The target was a rhodanese domain-containing protein from a viral metagenome, possibly one domain of a longer chain.

Target sequence: MGNIPIQRINFEDIQFAQKNESLIINTLPSTEQSLLIQGTISWEKETKAVEVAIQKKESIFVYGRHCNDETIYLKYEQIRKLGGKVYLYAGGLFEWLLLQDIYGSSFPTTSTFKTIDLLKYKPPTLLNTKYLTYSWQEDC

Its site centred on a helical stretch mixing hydrophobic and acidic side chains, bordered by loops. A 65-residue minibinder lay against it, mainly through its second and third helices and the loop after them.

Starting binder: SLRAEFRAAGVTSYEELYEFLRRILKSAVALAAANPGDPEIERFSKRRTDEALRLYRQFPREYFQ

Predicted structure:
Amino acid sequence: MGNIPIQRINFEDIQFAQKNESLIINTLPSTEQSLLIQGTISWEKETKAVEVAIQKKESIFVYGRHCNDETIYLKYEQIRKLGGKVYLYAGGLFEWLLLQDIYGSSFPTTSTFKTIDLLKYKPPTLLNTKYLTYSWQEDC
Amino acid sequence: SLRAEFRAAGVTSYEELYEFLRRILKSAVALAAANPGDPEIERFSKRRTDEALRLYRQFPREYFQ
């Protein structure tokens, strides 16, 4: 097992992967496959496609529902242990849908519906806390 | 700064976060459309997008300040 840091990428890297027809896989539940980032391989074909990409030493791009979807890290570790070159789009499908709402056709999905309720994909609220301490307001 | 604008907006939910980010990014898109090919405006738009997405990714852990 290597000590390589988790390789997180941005939406531009997904756009690059789309243009290069690189392997893009998702970790959403099997019942939620009707709306995906364009070019995502079907979940039925995922296992074989990953094996082929590892054999060919090709990059594999993984995303989940949103920025707090921890299932992408399990998939990352599984692929890394098989020797795969894997990158995580940590913003997930929710981020992509936000970008689609703003920028349009540069962020295509597998759905042709004009109206998408992107809030269905937002991170859930797990705790009811009144105060959170973080330095983000003064991280200048 | 975007963080100062974010605090002033009083965002307390992902729905309000989405509306805030949407307003900010659509304003940047409109500016870029009014100034096609201007590299300074393109860099500005890119910075706004990067900062907005950073706020999204941090928001679940920074809900209340």
């Amino acid at each position: 097992m290597g000590n390589i840091p988790i390789q997180r990428i941005n939406f531009e890297d997904i756009q690059f992967a789309q243009k290069n027809e690189s392997l893009i896989i998702n970790t959403l539940p099997s019942t939620e496959q009707s709306l995906l980032i364009q070019g995502t391989i079907s979940w039925e074909k995922e296992t074989k496609a990953v094996e082929v990409a590892i054999q060919k030493k090709e990059s594999i791009f993984v995303y989940g529902r949103h920025c707090n979807d921890e299932t992408i890290y399990l998939k990352y570790e599984q692929i890394r242990k098989l020797g795969g070159k894997v990158y995580l789009y940590a913003g997930g499908l929710f981020e992509w849908l936000l970008l689609q709402d703003i920028y349009g056709s540069s962020f295509p999905t597998t759905s042709t519906f004009k109206t998408i309720d992107l809030l269905k994909y937002k991170p859930p609220t797990l705790l009811n806390t009144k105060y959170l301490t973080y330095s983000w307001q003064e991280d200048c | 700064s975007l963080r100062a604008e974010f605090r002033a907006a009083g965002v307390t939910s992902y729905e309000e976060l989405y509306e805030f980010l949407r307003r900010i990014l659509k304003s940047a898109v409109a500016l870029a459309a009014a100034n096609p090919g201007d590299p300074e405006i393109e860099r500005f738009s890119k910075r706004r997008t990067d900062e907005a997405l950073r706020l999204y990714r941090q928001f679940p852990r920074e809900y209340f300040q």

Every structure and binding effect described here was predicted by computation, and none was measured. Each variant was compared with the parent sequence, meaning the best design up to that point. Edited residues belong to the binder, and the partners they touch belong to the target.

The first variant, Arg3Ser/Phe6Leu/Arg7Tyr in helix 1, ranked about level with the starting design. Arg3 and Phe6 had rested on the target's Trp136, and Arg7 had grazed Gln137. None of their replacements held a steady contact, which suggests that this patch contributed little.

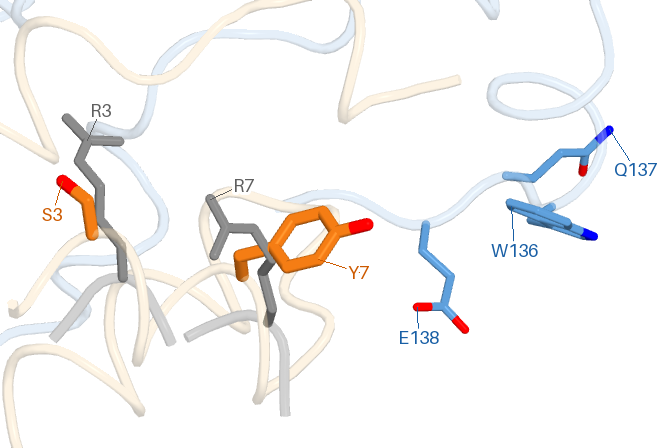
Arg7Tyr and Arg3Ser near Trp136, Gln137 and Glu138, with old side chains in gray, new ones in orange and target residues in blue. Only one of the repeated predictions is pictured each time, with dashes for its possible hydrogen bonds; the text counts only contacts that most of the models share.

Glu62Arg, in the binder's last loop, left the ranking essentially unchanged. Glu62 had no steady partner, whereas arginine hydrogen-bonded to the backbone of Ser135. The binder's Glu15 also traded Leu119 for a salt bridge with Lys122. Exposed polar contacts compete with water, which may explain why these brought no clear gain. The edit was dropped.

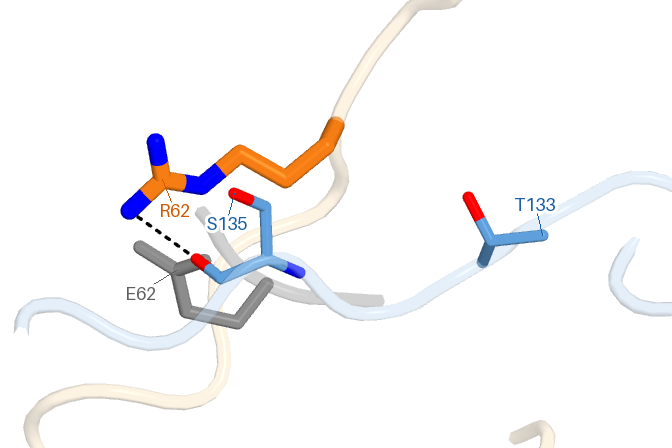
Glu62Arg beside the target's Thr133 and Ser135, with the old binder laid onto the new pose.

With Arg57His in helix 3, the design ranked better. Arginine had hydrogen-bonded to Asn10, lain against Cys67 and formed a salt bridge with Glu95. Histidine packed on Ala90 and hydrogen-bonded to Glu95. The pose shifted, and the binder's Asp50 was no longer close to the like charge of the target's Glu12. A compact polar ring probably suited this spot, and the eased repulsion may have helped. This variant became the parent sequence.

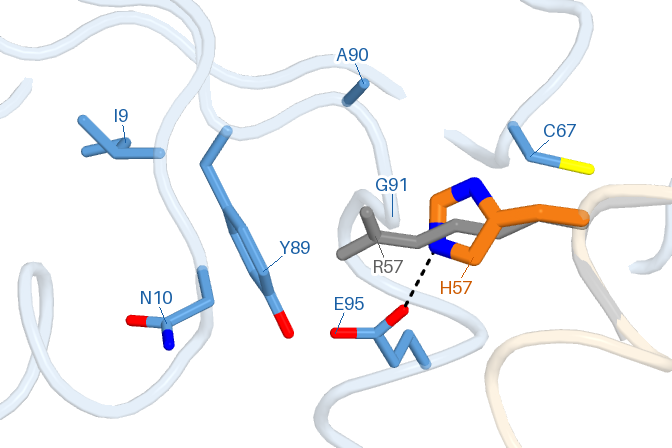
Arg57His among the target's Asn10, Cys67, Ala90 and Glu95.

Leu25Ile/Leu53Tyr/Phe64Glu ranked far worse and could not be placed confidently on the target. In the parent sequence, Leu25 in helix 2 touched Ile102, Leu53 in helix 3 lay against Phe11, Glu95 and Leu99, and Phe64 in the last loop met Leu127. Different branching, added bulk or a new charge could each have disturbed this largely hydrophobic packing.

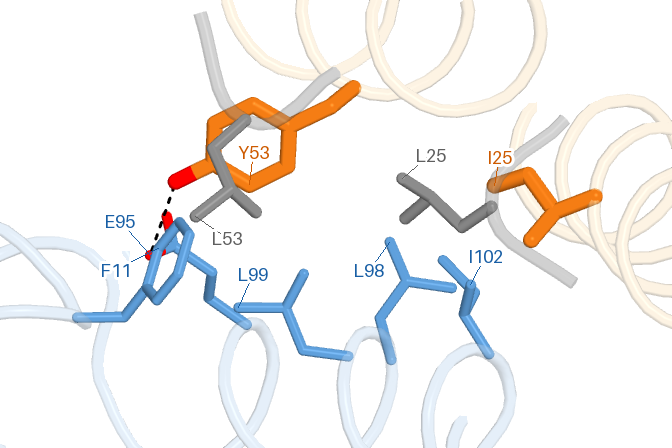
Leu53Tyr and Leu25Ile with the target's Phe11, Glu95, Leu98, Leu99 and Ile102.

Arg22Tyr, in helix 2, ranked worse. Arginine had formed a salt bridge with Asp101, which neutral tyrosine cannot reproduce, and the variant's pose was uncertain. Since this edit came alone, it is reasonable to infer that a positive charge opposite Asp101 was useful.

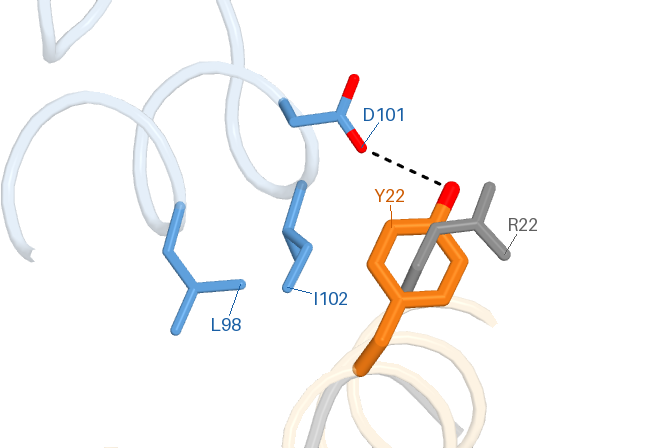
Arg22Tyr facing the target's Leu98, Asp101 and Ile102.

Tyr14Leu/Glu15Arg, near the start of helix 2, ranked far better. Tyr14 had hydrogen-bonded to Asn68 and leaned on Lys122 and Pro123, whereas leucine packed on Phe94. Glu15 had packed on Leu119, and arginine only brushed that residue and Ile116. As the pose shifted, the binder's Leu17 and Tyr18 also reached Phe94, while its Lys46 lost a salt bridge with the target's Glu12.

Gathering hydrophobic side chains around the exposed ring of Phe94 is a plausible source of the gain, although neither edit was tried alone. Both were carried forward.

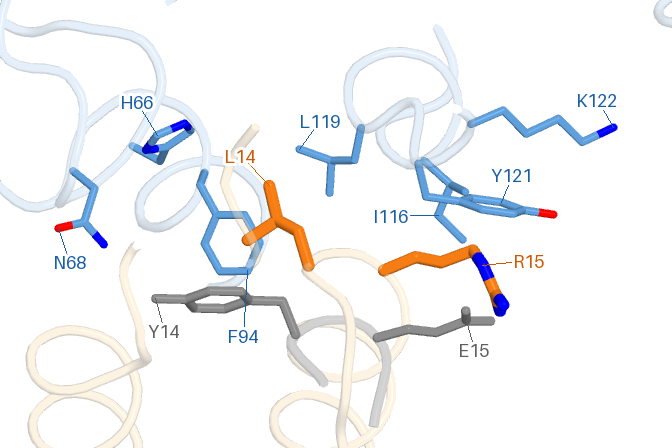
Tyr14Leu and Glu15Arg near the target's Asn68, Phe94, Ile116, Leu119 and Lys122.

The ranking hardly moved with Val29His/Leu31Ala, farther along helix 2. Histidine covered Ile102 and Tyr103 as valine had, and position 31 had no steady partner before or after. With the same contacts on offer, the exchange appeared to be tolerated, and the parent sequence stayed as it was.

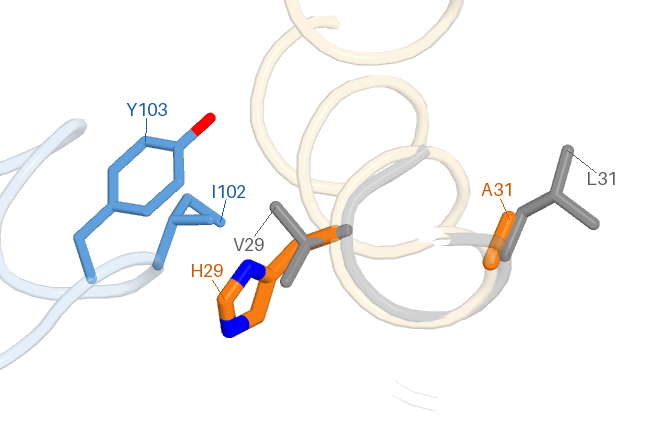
Val29His and Leu31Ala, shown with the target's Ile102 and Tyr103.

Leu14Val/Val29Trp/Phe64His ranked far worse, with no reliable pose. Leu14 had touched Phe94, Val29 had met Ile102 and Tyr103, and Phe64 had by now settled on His66, Cys67 and Asn68. Valine might have fallen short of Phe94, tryptophan might have crowded its neighbours, or histidine might have been too polar for the loop. These possibilities could not be separated.

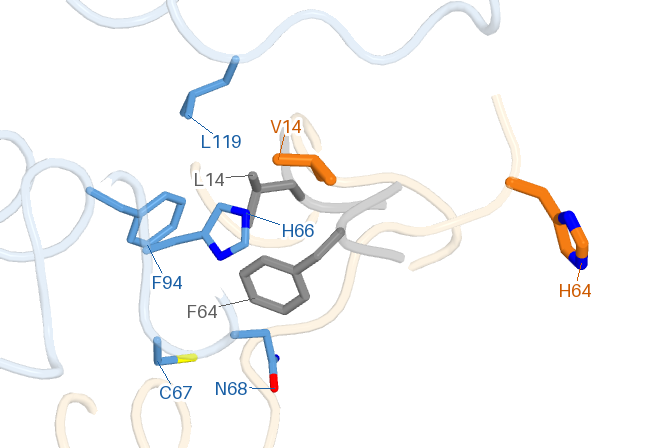
Leu14Val and Phe64His on the earlier pose, with the target's His66, Cys67, Asn68, Phe94 and Leu119.

Arg61Asn/Phe64Gln, both in the last loop, ranked worse. Asn61 kept arginine's contact with Asn68 but lost its salt bridge to Glu70. Gln64 still reached His66 and Asn68 but no longer Cys67, and the pose moved. Losing either the charge pair or the aromatic face could account for the decline.

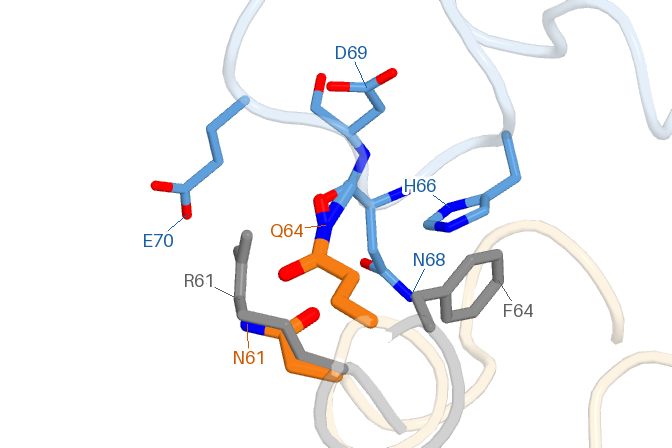
Phe64Gln and Arg61Asn near the target's His66, Asn68 and Glu70, with the old binder laid onto the new pose.

Leu14Phe/Phe64Tyr ranked far worse. Phe14 kept leucine's contact with Phe94 and added Leu119, Lys122 and Pro123. Tyr64 gave up phenylalanine's packing on His66, Cys67 and Asn68 for a hydrogen bond to Asn68 and contact with Thr125. In the shifted pose, the binder's Leu17 and Tyr18 left Phe94. A large ring at position 14, like the original tyrosine, may have held these neighbours away, so a residue that touches more of the target need not improve the whole interface.

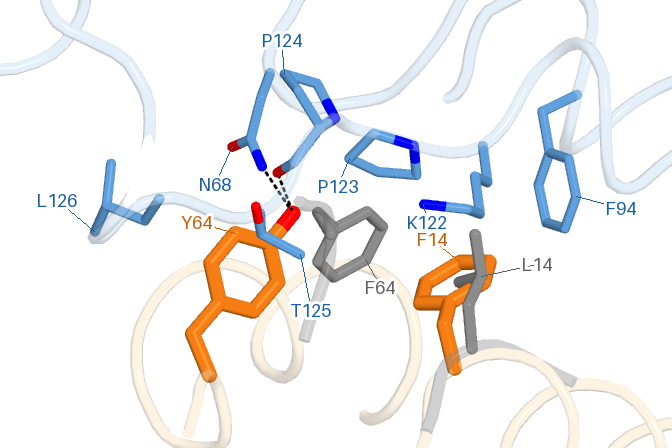
Leu14Phe and Phe64Tyr near the target's Asn68, Phe94, Lys122, Pro123 and Thr125, with the old binder laid onto the new pose.

Lys26Val/Val29Ile/His57Val also ranked far worse, and its placement was uncertain. Lys26 in helix 2 had lain on Ile102, Val29 on Ile102 and Tyr103, and His57 on Ala90. Valine could not supply histidine's hydrogen bond to Glu95. Valine and isoleucine also branch close to the backbone, which tends to disfavor helices, so the binder's fold may have suffered too.

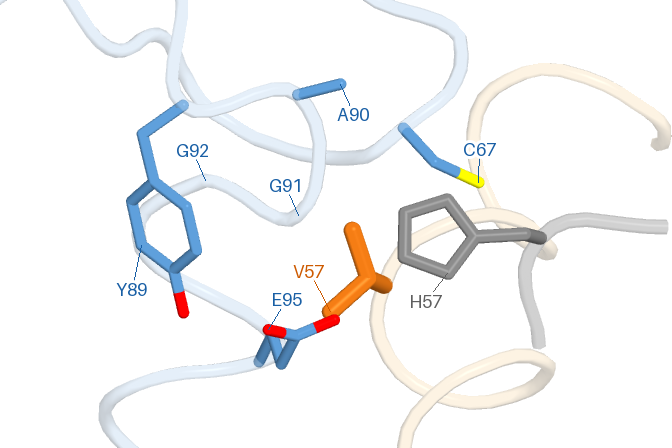
His57Val on the earlier pose, near the target's Cys67, Ala90, Gly91 and Glu95.

For Leu21Phe/Leu25Lys/Tyr56Leu, the ranking was far worse and no convincing pose emerged. Both leucines of helix 2 had packed on Leu98, with Leu25 also reaching Ile102. Tyr56 in helix 3 had nestled among His66, Cys67, Gly91, Phe94 and Glu95, hydrogen-bonding to the backbone of Cys67 and Gly91. The edits removed its ring and hydroxyl while placing bulk and charge on a hydrophobic patch, any of which could have been costly.

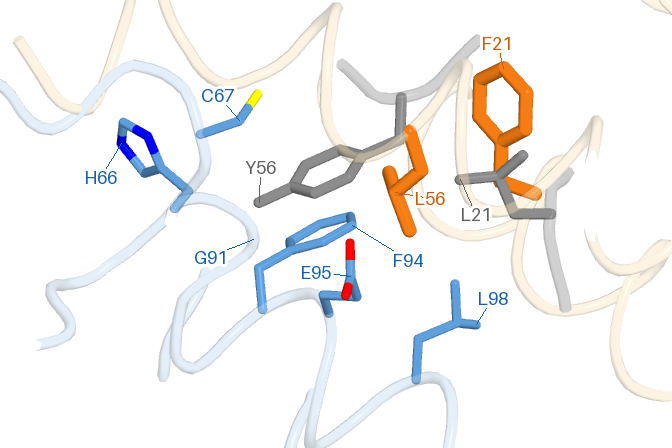
Tyr56Leu and Leu21Phe on the earlier pose, with the target's Cys67, Gly91, Phe94, Glu95 and Leu98.

Tyr56Asp/Phe64Trp ranked far worse as well, again without a dependable pose. Aspartate is too short to fill tyrosine's niche and would bring a negative charge near Glu95. Tryptophan would need more room than phenylalanine against His66, Cys67 and Asn68. The result fitted an anchoring role for Tyr56 but did not isolate it.

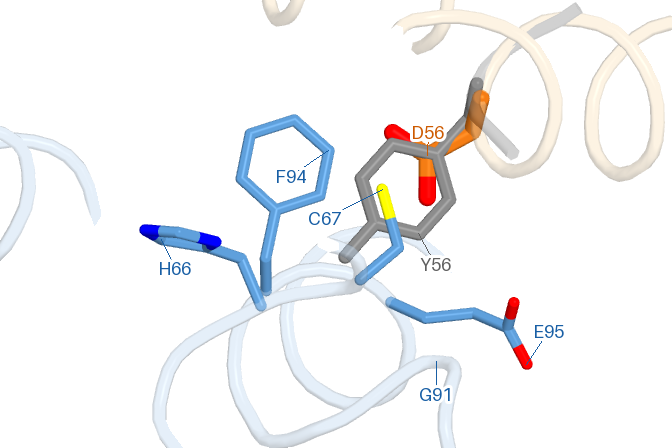
Tyr56Asp on the earlier pose, among the target's His66, Cys67, Gly91, Phe94 and Glu95.

Val29Ala/Thr49Val ranked on a par with the parent sequence. Alanine only skimmed Ile102, where valine had covered both it and Tyr103. In helix 3, Val49 lost threonine's hydrogen bond to Tyr103 and scarcely reached that residue. This edge of the site therefore seemed forgiving. Neither edit was kept.

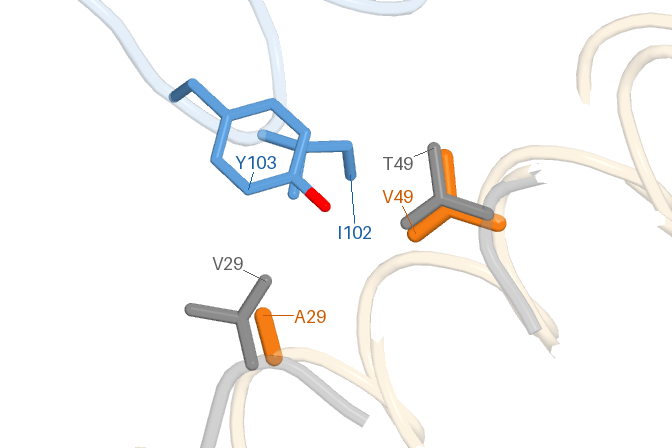
Val29Ala and Thr49Val opposite the target's Ile102 and Tyr103.

Leu25Met/Val29His/Phe59Leu ranked better. Met25 kept leucine's partners, Leu98 and Ile102, and His29 kept valine's, Ile102 and Tyr103. In the last loop, Phe59 had made a backbone hydrogen bond to Asn68, which Leu59 only grazed. Elsewhere, the binder's Leu21 gained Phe94 and Arg22 gained Leu98, while Leu53 left the target's Phe11.

Flexible methionine may have let helix 2 settle more closely, but the contacts do not single out a cause, and Val29His had earlier been part of a neutral pair. All three edits entered the parent sequence.

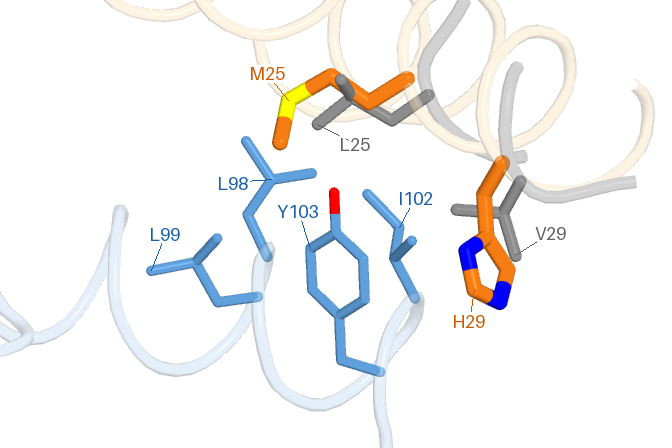
Leu25Met and Val29His against the target's Leu98, Leu99, Ile102 and Tyr103.

Leu53Lys/Pro60Val/Phe64Tyr ranked far worse and lacked a trustworthy pose. Leu53 had packed on Glu95, Pro60 had lightly touched Asn68, and Phe64 had covered His66, Cys67 and Asn68. Lysine might in principle pair with Glu95, but no benefit showed in this combination. Removing proline may have loosened the binder's loop, and tyrosine at position 64 had already appeared in a poorly ranked variant.

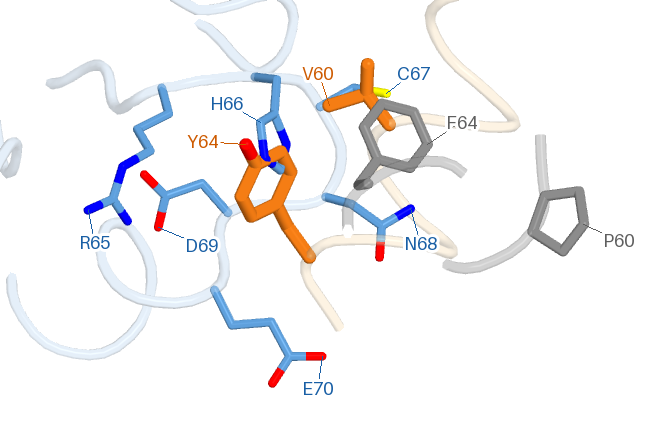
Phe64Tyr and Pro60Val on the earlier pose, beside the target's His66, Cys67 and Asn68.

Tyr18Trp/Leu21Asn/Arg61Tyr ranked far worse, leaving the binder's position in doubt. Tyr18 had packed among Phe94, Leu97, Leu98 and Leu119, with hydrogen bonds to Asp101 and the backbone of Leu97. Leu21 had covered Phe94 and Leu98, whereas Arg61 by then only brushed Asn68. Tryptophan lacks tyrosine's hydroxyl and asparagine is poorly suited to hydrophobic burial, making the helix 2 edits the likelier causes.

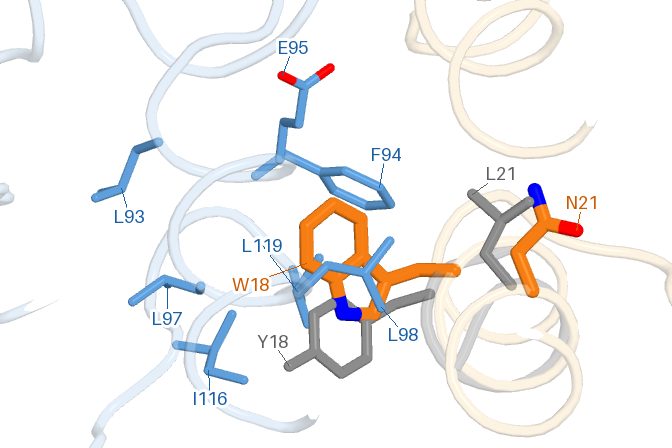
Tyr18Trp and Leu21Asn on the earlier pose, with the target's Phe94, Leu97, Leu98 and Leu119.

Tyr18Ile/Phe64Ile ranked far worse. Ile18 retained only Phe94 from tyrosine's partners and made no hydrogen bonds, while Ile64 lost steady contact with the target. The pose shifted, taking the binder's Leu14, Leu17 and Leu21 off Phe94. Salt bridges appeared from its Lys26 and Lys46 to the target's Asp101 and Glu12, respectively, but apparently could not compensate for the lost packing.

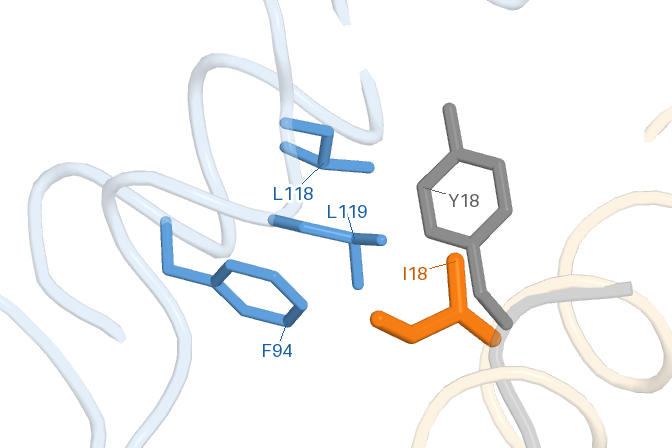
Tyr18Ile near the target's Phe94, Leu118 and Leu119, with the old binder laid onto the new pose.

The best design overall carried Tyr14Leu/Glu15Arg/Leu25Met/Val29His/Arg57His/Phe59Leu. It ranked far better than the start, and its interface was predicted with confidence.

Final binder: SLRAEFRAAGVTSLRELYEFLRRIMKSAHALAAANPGDPEIERFSKRRTDEALRLYHQLPREYFQ

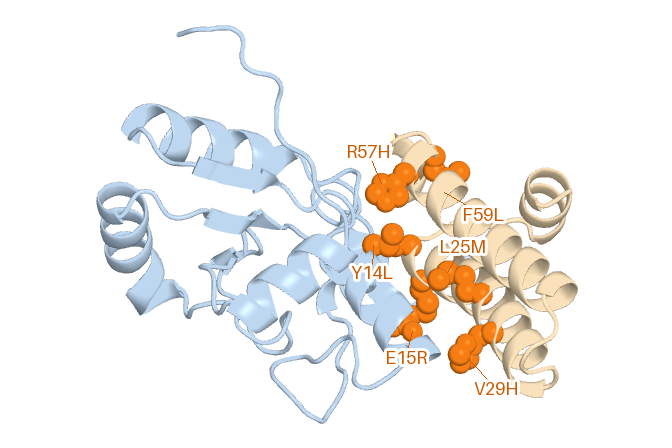
The final complex, with the target in pale blue, the binder in pale orange and side chains that differ from the start as orange spheres.

For this target, the predictions favor hydrophobic cover over Phe94 and Leu98, supplied by the binder's Leu14, Leu17, Tyr18 and Leu21, with Met25 extending it to Ile102. They favor tyrosine at positions 18 and 56, combining packing with hydrogen bonds: Tyr18 to Asp101 and the Leu97 backbone, and Tyr56 to the Cys67 and Gly91 backbone. Around this core, they favor arginine at 22 opposite Asp101, histidine at 57 beside Ala90 and Glu95, leucine at 53 against Glu95, and phenylalanine at 64 on the loop from His66 to Asn68. Only the preferences at 22 and 57 rest on single edits.

Helix 1 and binder positions 29, 31, 49 and 62 appeared more tolerant. The predictions argue against large rings at 14, polar or charged side chains at 21 and 25, replacing Tyr18, Tyr56 or Phe64, and trading the packing around Phe94 for salt bridges at the rim.